The starting design is a nanobody of 122 residues, directed against a DUF4286 domain-containing protein from Porphyromonas macacae. Every structure and outcome described here is a computed prediction, and none has been measured. Residues are numbered sequentially along each chain, without an antibody numbering scheme.

Target: MILYNTSFFIEKSLEQEFIDFYEKHLLSLIQAESLFEKFAMFRITTQHDPEMAGYALHLYVRNREILGEYIERIQPEFAEVLSKRFGERVLSFSTEMEQI

Starting design: QVQLQESGGGSVQAGGSLTLSCAASGYSFRLRIYGWFRQAPGKENEGVAAILVLFNETTYADSVKGRFTISRDNAKDTVYLRMNSLKPEDTAIYYCASRSANPSAGDEYAYWGQGTQVTVSS

This is the structural model for those sequences.
């Protein structure tokens, strides 16, 4: 089992806009695919900077072949849709983790 | 758009100290990487230090480790380069530059300040 995490950081003033945009536009990209065993969006509750908000999207995939399909086909569309709306006002980065 | 203005350059004797400032304007200061670069006459542009502002994660060129410190002030949208134990070979024009911290954006610094001269005499 592989966990693919994508963290998002955004100014607090844009937090609600980001959540609404995720629910309206990005969630359907994830749900339209049969790639994931499960997924969830989490709010990062560690308060390093009160003017920032952080979120983590957890995607559980069975193996690296399926993860490869997500990275090559779905993630670019996800990133493009996000970039068109928020530009450089959202920072995202991803971490691949393997279940031990 | 990001605009960058350096200040704090000048002349100093070897062994002295200077602090450079880079005032950033625009939005997303916390979401960017800021770097200090320098160019001496007849030499290539050299990266000196960089900071990912959100996490206060810093990197340094080997030639300045232990002597230079990069830092940020989130309240002023400003990055600093504190230069201690200055040597004549540190003489250069110092530039502040900025790039996106997003891995998908690549490593290129898209925004540059005008530069500030640092002169270290023996």
């Amino acid at each position: 089992m592989i966990l693919y995490n994508t963290s998002f950081f955004i100014e607090k003033s844009l937090e609600q806009e980001f959540i609404d945009f995720y629910e309206k536009h990005l969630l359907s990209l994830i749900q339209a695919e049969s790639l994931f065993e499960k997924f969830a969006m989490f709010r990062i509750t560690t308060q390093h900077d009160p003017e920032m908000a952080g979120y983590a999207l957890h995607l559980y995939v069975r193996n690296r072949e399926i993860l490869g399909e997500y990275i090559e086909r779905i993630q670019p569309e996800f990133a493009e849709v996000l970039s068109k709306r928020f530009g450089e006002r959202v920072l995202s980065f991803s971490t691949e983790m393997e279940q031990i | 758009q990001v605009q960058l203005q350096e200040s704090g350059g000048g002349s100093v004797q070897a062994g002295g100290s200077l602090t450079l400032s880079c005032a950033a304007s625009g939005y997303s200061f916390r979401l960017r990487i800021y770097g200090w670069f320098r160019q001496a006459p007849g030499k290539e542009n050299e990266g000196v230090a960089a900071i990912l502002v959100l996490f206060n994660e810093t990197t340094y060129a080997d030639s300045v480790k232990g002597r230079f410190t990069i830092s940020r002030d989130n309240a002023k949208d400003t990055v600093y380069l504190r230069m201690n134990s200055l040597k004549p070979e540190d003489t250069a024009i110092y530039y502040c530059a900025s790039r996106s911290a997003n891995p998908s954006a690549g490593d290129e610094y898209a925004y540059w300040g005008q530069g500030t001269q640092v002169t270290v005499s023996s």

The nanobody covers a patch of strands and adjoining loops. In CDR1, Y27 rests on target R89, L31 lies among hydrophobic side chains, and R30 and R32 pair with acidic loop residues. From CDR2, L54 and F55 meet target F9, with F55 also reaching F93. CDR3 residues A101, N102 and P103 follow the target from V90 to F93. Each variant is built on, and compared with, the best design so far, called the working design.

## Variant 1: positions 31 and 54

L31→Y replaces a CDR1 leucine lying against target F9, M52 and R89 to L91, while L54→V shortens a CDR2 residue touching F9. The pair is predicted to stabilize the complex and becomes the working design. Y31 gives up F9 but adds contact with target E11 and E88, hydrogen bonding to the E11 side chain and the backbone of E11 and R89. V54 shifts onto target M52 and L91. Tyrosine plausibly suits the boundary between hydrophobic and polar surface, although either replacement could contribute.

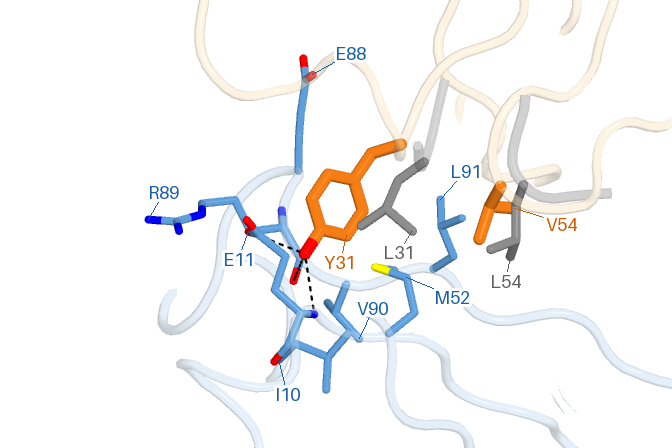
L31→Y and L54→V near target E11, M52, R89 and L91, with old side chains gray, new ones orange and target residues blue. Dashes in these pictures mark polar contacts in a single prediction; some don't hold up in repeat predictions, and the text doesn't count them.

## Variant 2: positions 32 and 55

R32→M removes the arginine paired with target E88, and F55→W enlarges the ring resting on target F9 and F93. The predicted effect is negative. M32 only grazes E88, while W55 keeps the same aromatic partners. Losing a salt bridge without gaining a partner may explain the decline.

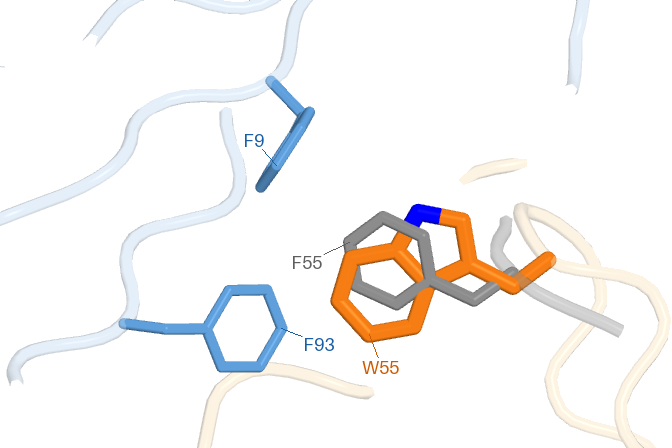
F55→W beside target F9 and F93.

## Variant 3: positions 31, 55 and 103

Y31→W exchanges the tyrosine bonded to target E11 and R89. It comes with F55→V, facing target F9 and F93, and P103→L, also facing F93. Together they are predicted to destabilize the complex severely. No reliable binding mode emerges, so the loss cannot be traced to particular contacts.

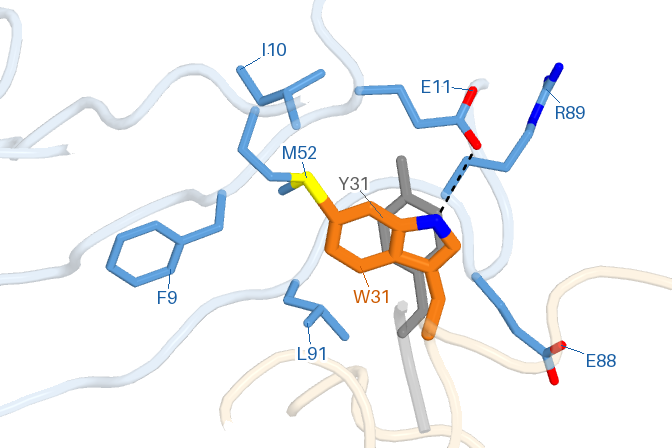
Y31→W among target F9, E11, M52, R89 and L91.

## Variant 4: positions 30 and 55

R30→S removes salt bridges to target D49 and E51, and F55→Y adds a hydroxyl to the ring on target F9 and F93. The predicted effect is strongly negative. The nanobody cannot be placed with confidence, and the result says little about either replacement alone.

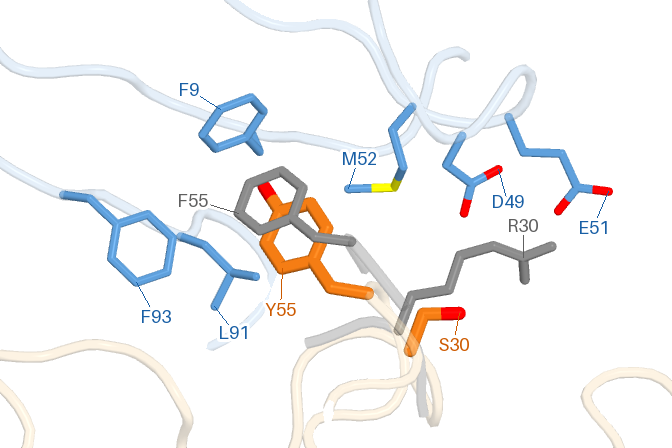
R30→S and F55→Y with target F9, D49, E51 and F93.

## Variant 5: positions 31 and 32

Y31→F deletes the hydroxyl near target E11, while R32→G removes the side chain paired with target E88. A large destabilization is predicted. F31 retains hydrophobic contacts and reaches target F9 and I10, but forms no hydrogen bonds. G32 has no lasting partner, and binder R30 loses its salt bridge to target E51. New contacts from binder Y27 and S100 to E88 apparently cannot offset these polar losses.

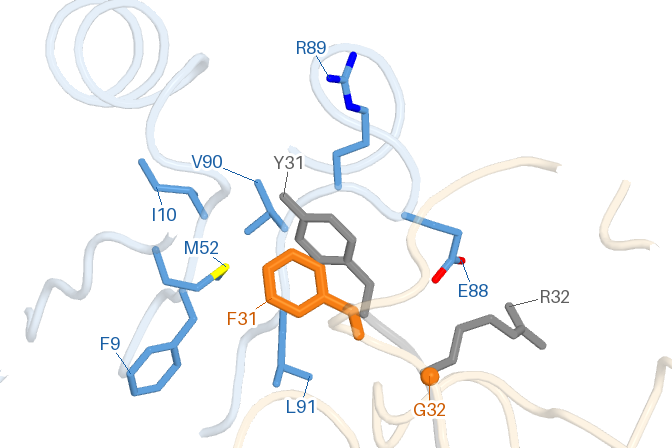
Y31→F and R32→G near target F9, I10, E88 and R89.

## Variant 6: positions 30, 100 and 110

R30→S again removes the arginine bridging target D49 and E51, now alongside S100→H and A110→D, at CDR3 positions with no persistent target contact. The combination is predicted to stabilize the complex, and all three replacements enter the working design. S30 hydrogen bonds to target D49 and touches M52. H100 lies against target E88 and bonds to its backbone, while D110 remains unengaged. Framework R72 also reaches the backbone of target H48. The new anchors may outweigh the lost salt bridges, though no replacement is tested alone.

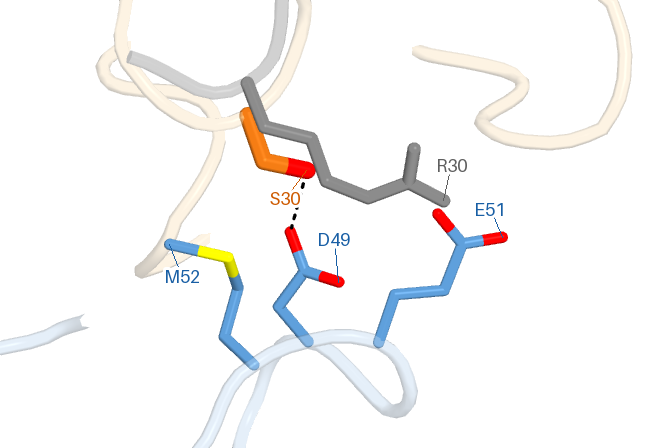
R30→S beside target D49, E51 and M52.

## Variant 7: positions 27 and 31

Y27→T removes a ring resting on target R89, and Y31→M removes the tyrosine bonded to target E11 and R89. The predicted effect is sharply negative, and no dependable pose is found. Stripping both rings may leave CDR1 poorly anchored, but there are no contacts to confirm this.

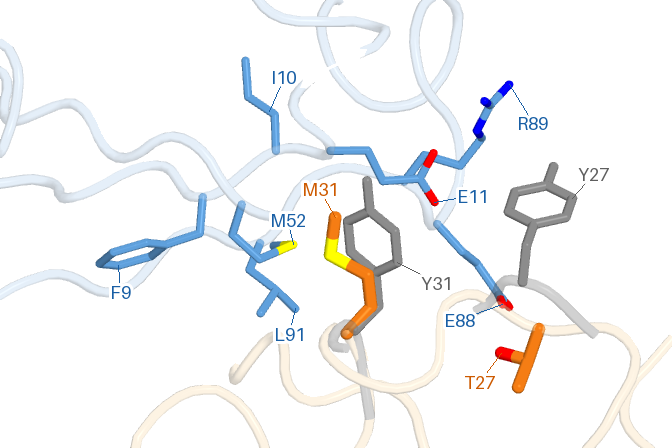
Y27→T and Y31→M near target E11, M52, E88 and R89.

## Variant 8: positions 31 and 102

Y31→F, at the contact with target E11 and R89, is paired with N102→S. The asparagine touches target L91 and bonds to the backbone of V90 and S92. This variant is predicted to destabilize the complex greatly. F31 again lacks hydrogen bonds, and S102 keeps only the bond to S92, although binder S28 and H100 pick up target E11 and V90, respectively. Both variants containing F31 fare badly, suggesting that the hydroxyl matters, but each carries a second replacement.

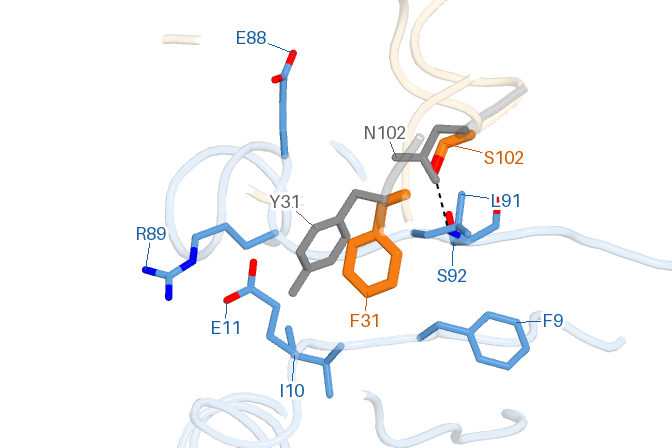
Y31→F and N102→S with target E11, R89, L91 and S92.

## Variant 9: positions 53 and 55

V53→L lengthens a residue that only brushes target D49, and F55→V removes the ring on target F9 and F93. The predicted effect is neutral, so the working design stands. L53 remains peripheral and V55 retains only F9. Binder L52 and V54 move into contact with F93, which may compensate for the missing ring.

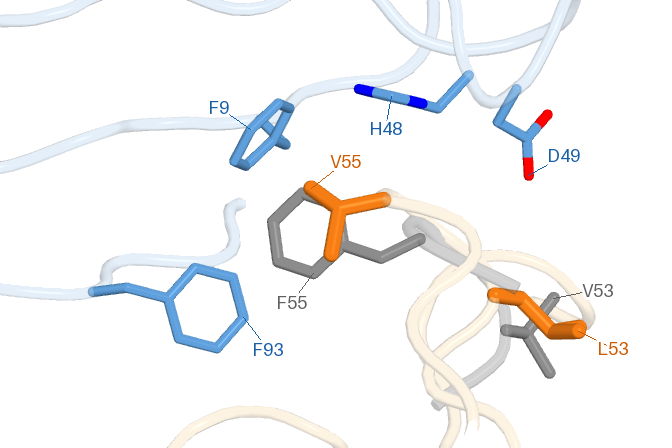
V53→L and F55→V near target F9, H48, D49 and F93.

## Variant 10: positions 27 and 52

Y27→F alters the ring on target R89, while L52→I changes a CDR2 residue without a steady partner. Predicted stability is essentially unchanged, and neither replacement is kept. Neither new residue engages the target consistently, but binder A101 regains contact with target L91. In this design, the contact between position 27 and R89 appears dispensable.

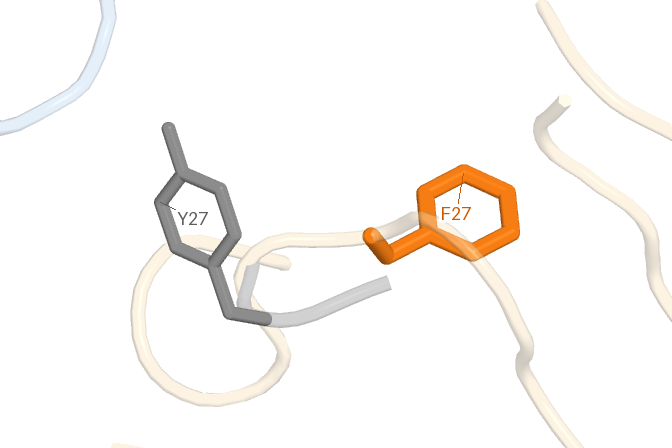
Y27→F, with the old binder laid onto the new pose and no target residue close enough to draw.

## Variant 11: positions 28 and 55

S28→G changes a CDR1 residue with no lasting target contact, and F55→Y modifies the ring on target F9 and F93. The predicted effect is positive, and both are carried forward. G28 remains unengaged, while Y55 keeps its partners and adds target H48. Binder S30 gains a hydrogen bond to target E51 and V54 reaches F93, although framework D77 comes near the like-charged E51. Broader packing or a more flexible CDR1 could explain the gain. S30 and Y55, which failed together in variant 4, now coexist, so their effect evidently depends on the surrounding sequence.

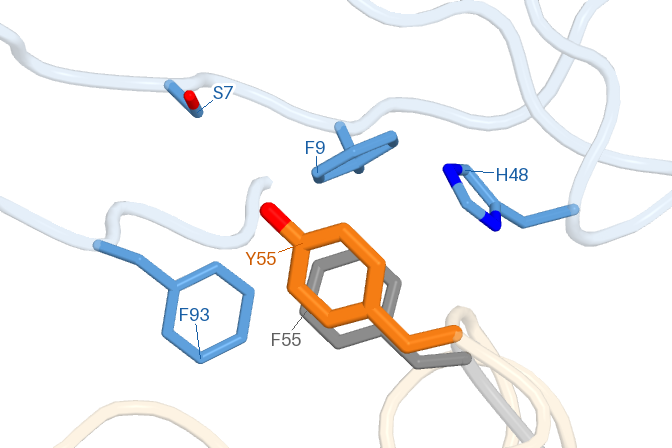
F55→Y among target S7, F9, H48 and F93.

## Variant 12: positions 27 and 55

Y27→W replaces a tyrosine that now hydrogen bonds to target E11 and R89, and Y55→R replaces the ring spanning target F9, H48 and F93. The complex is predicted to be strongly destabilized. W27 touches only target E88, R55 keeps only F93, and binder Y31 loses packing against target E11 and V90. A charged side chain probably suits the aromatic patch poorly, though the disturbance to CDR1 may matter as much.

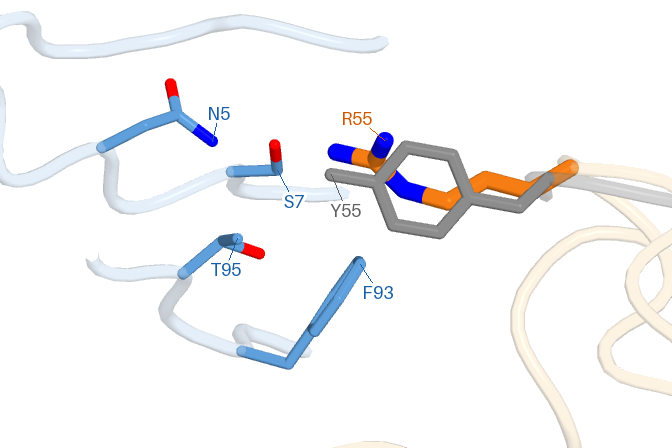
Y55→R near target N5, S7, F93 and T95, with the old binder laid onto the new pose.

## Variant 13: positions 30, 54 and 102

S30→R replaces the serine bonded to target D49 and E51. V54→L enlarges a residue nestled among target F9, M52, L91 and F93, and N102→S shortens the partner of the V90 and S92 backbone. The predicted effect is heavily negative. R30 restores its salt bridges, but L54 loses F93 and S102 bonds only to S92. Framework R72 and N74 also release target H48 and D49. Charge pairing apparently cannot make up for the poorer fit.

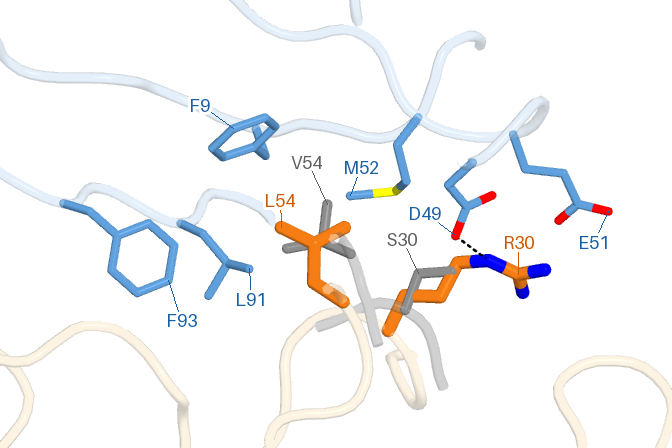
S30→R and V54→L with target F9, D49, E51, M52 and L91.

## Variant 14: positions 52 and 103

L52→I alters a residue at the fringe of target F93, and P103→N replaces the proline resting on it. These replacements are predicted to destabilize the complex. I52 stays marginal, N103 has no steady partner, and binder Y31 loses packing against target E11. Because L52→I was tolerated in variant 10, the loss of proline's nonpolar surface and rigidity is the likelier cause.

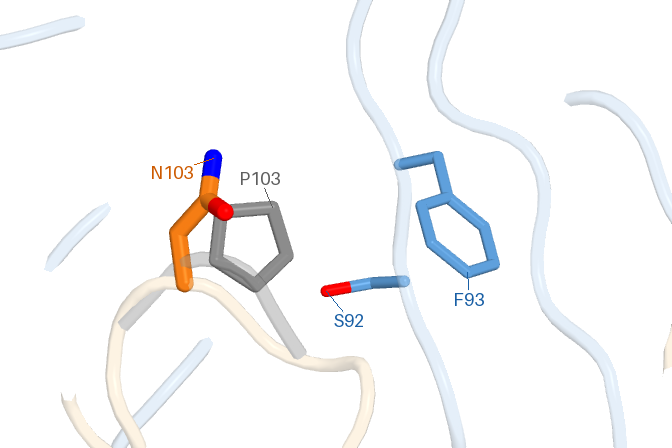
P103→N beside target S92 and F93.

## Variant 15: positions 27 and 53

Y27→N shortens the side chain bonded to target E11 and R89, while V53→P introduces proline at the edge of target D49. A large negative effect is predicted. Neither new residue holds a contact, and binder S30 loses its bond to target E51. Asparagine may be too short, and proline may distort CDR2; the two effects cannot be separated.

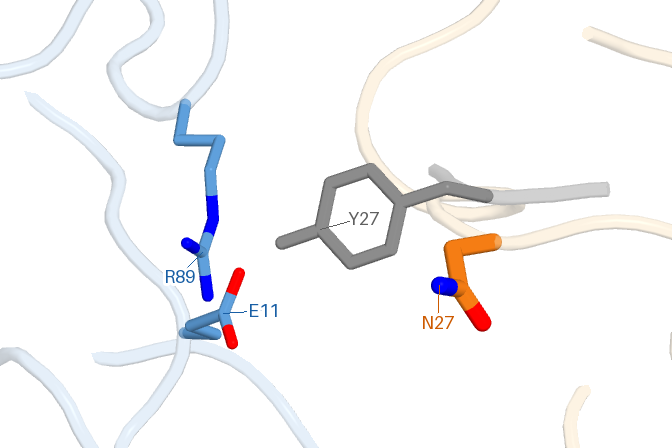
Y27→N with target E11 and R89.

## Variant 16: positions 54 and 56

V54→A trims the residue among target F9, M52, L91 and F93, and N56→D adds a charge at a position without a regular partner. The pair is predicted to destabilize the complex markedly. A54 retains only F9, and D56 skims target H48. Alanine probably underfills the hydrophobic patch, while the new charge may be unwelcome near the target's acidic loop.

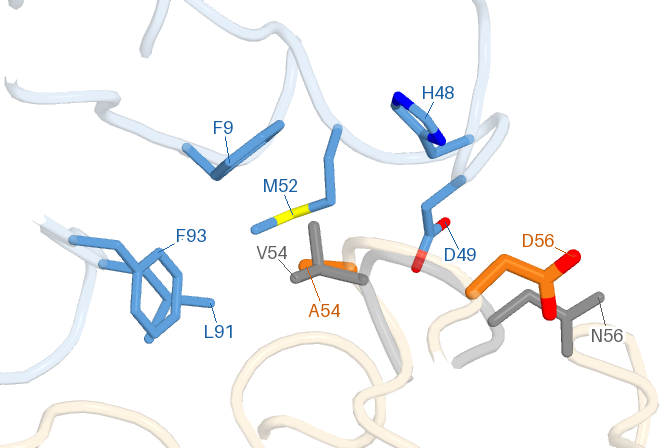
V54→A and N56→D near target F9, H48, M52, L91 and F93.

## Variant 17: positions 31, 54 and 55

Y31→L, V54→L and Y55→F restore starting residues at the contacts with target E11 and R89, the hydrophobic patch around L91, and the aromatic patch, respectively. The predicted effect is strongly negative. L31 forms no hydrogen bonds and L54 loses target L91 and F93, whereas F55 keeps all of tyrosine's partners. This points toward positions 31 and 54, in agreement with variant 1.

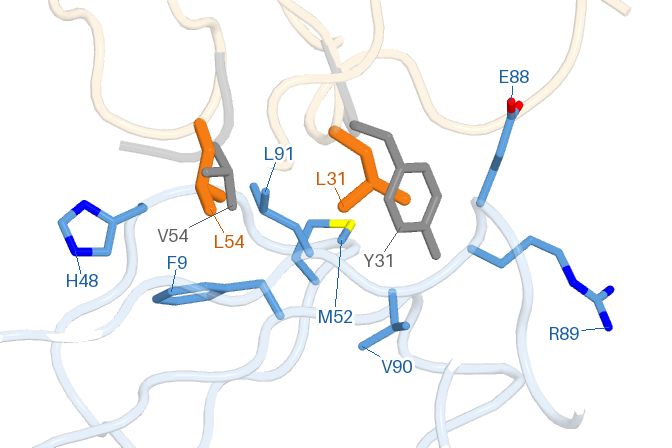
Y31→L and V54→L among target F9, M52, R89, V90 and L91.

## Variant 18: positions 30 and 52

S30→N enlarges the hydrogen bonding partner of target D49 and E51, and L52→F places a ring at a position that scarcely reaches target F93. Severe destabilization is predicted. N30 preserves serine's contacts and F52 settles on F93, but binder V54 loses F93 and Y55 loses target H48. The added bulk may displace well-seated neighbors, though these contact changes seem modest for so large a decline.

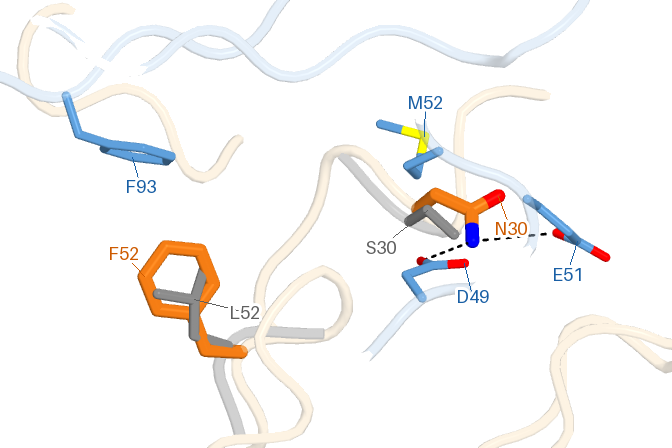
S30→N and L52→F with target D49, E51, M52 and F93.

## Variant 19: positions 30, 31 and 101

S30→R and Y31→L replace the residues bonded to target D49, E51, E11 and R89, while A101→L enlarges a side chain touching target L91. The predicted effect is again strongly negative, and no credible pose is obtained. Lost hydrogen bonds and crowding at L91 are both possible causes, but neither can be verified.

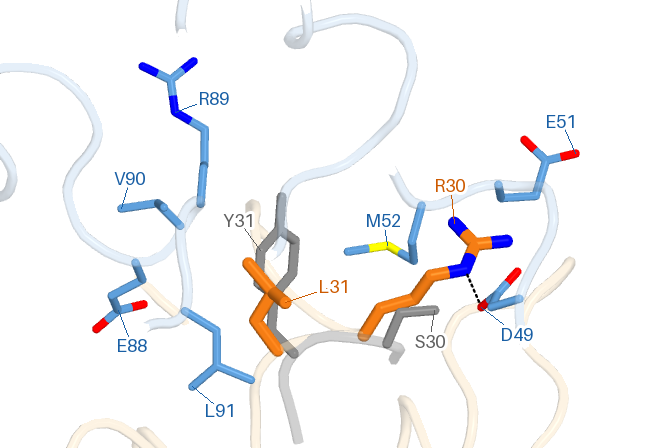
S30→R and Y31→L near target D49, E51, M52, R89 and L91.

## What the target favors

The best design is variant 11, which carries S28→G, R30→S, L31→Y, L54→V, F55→Y, S100→H and A110→D. It is predicted to form a far more stable complex than the starting design, and its interface is modelled with confidence.

Final design: QVQLQESGGGSVQAGGSLTLSCAASGYGFSYRIYGWFRQAPGKENEGVAAILVVYNETTYADSVKGRFTISRDNAKDTVYLRMNSLKPEDTAIYYCASRHANPSAGDEYDYWGQGTQVTVSS

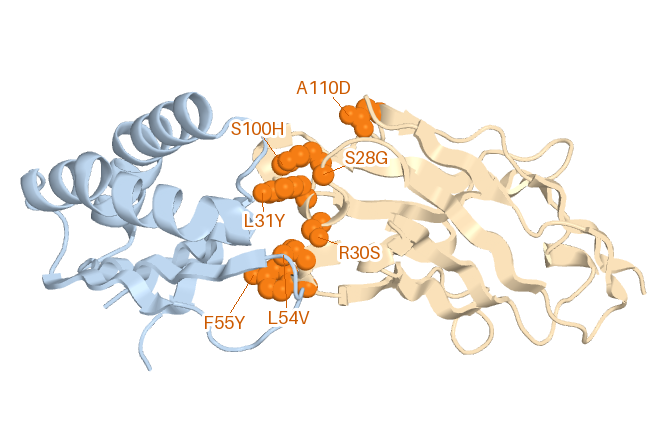
The final complex, with the target pale blue, the binder pale orange and side chains that differ from the start shown as orange spheres.

The predictions favor hydrophobic packing bordered by hydrogen bonds, although all replacements were tested in combination. The most consistent preference is for tyrosine at binder position 31, with its ring against target M52, V90 and L91 and hydrogen bonds to E11 and R89. Position 54 favors a compact valine among target F9, M52, L91 and F93. Tyrosine at 55 covers target F9, H48 and F93, though a smaller hydrophobic residue can be tolerated when neighbors fill in.

Around this core, the acidic target residues D49 and E51 are well served by a small hydrogen bond donor, S30, and need no salt bridge. Binder Y27 adds bonds to target E11 and R89, and framework R72 and N74 hold the loop at target H48 and D49. In CDR3, the predictions favor H100 and N102 for bonding to the target backbone between E88 and S92, with A101 on L91 and P103 on F93.

The changes to avoid are those that accompany predicted losses: removing Y31, shrinking or enlarging V54, shortening N102, replacing P103, and introducing arginine at 55 or bulk at 52.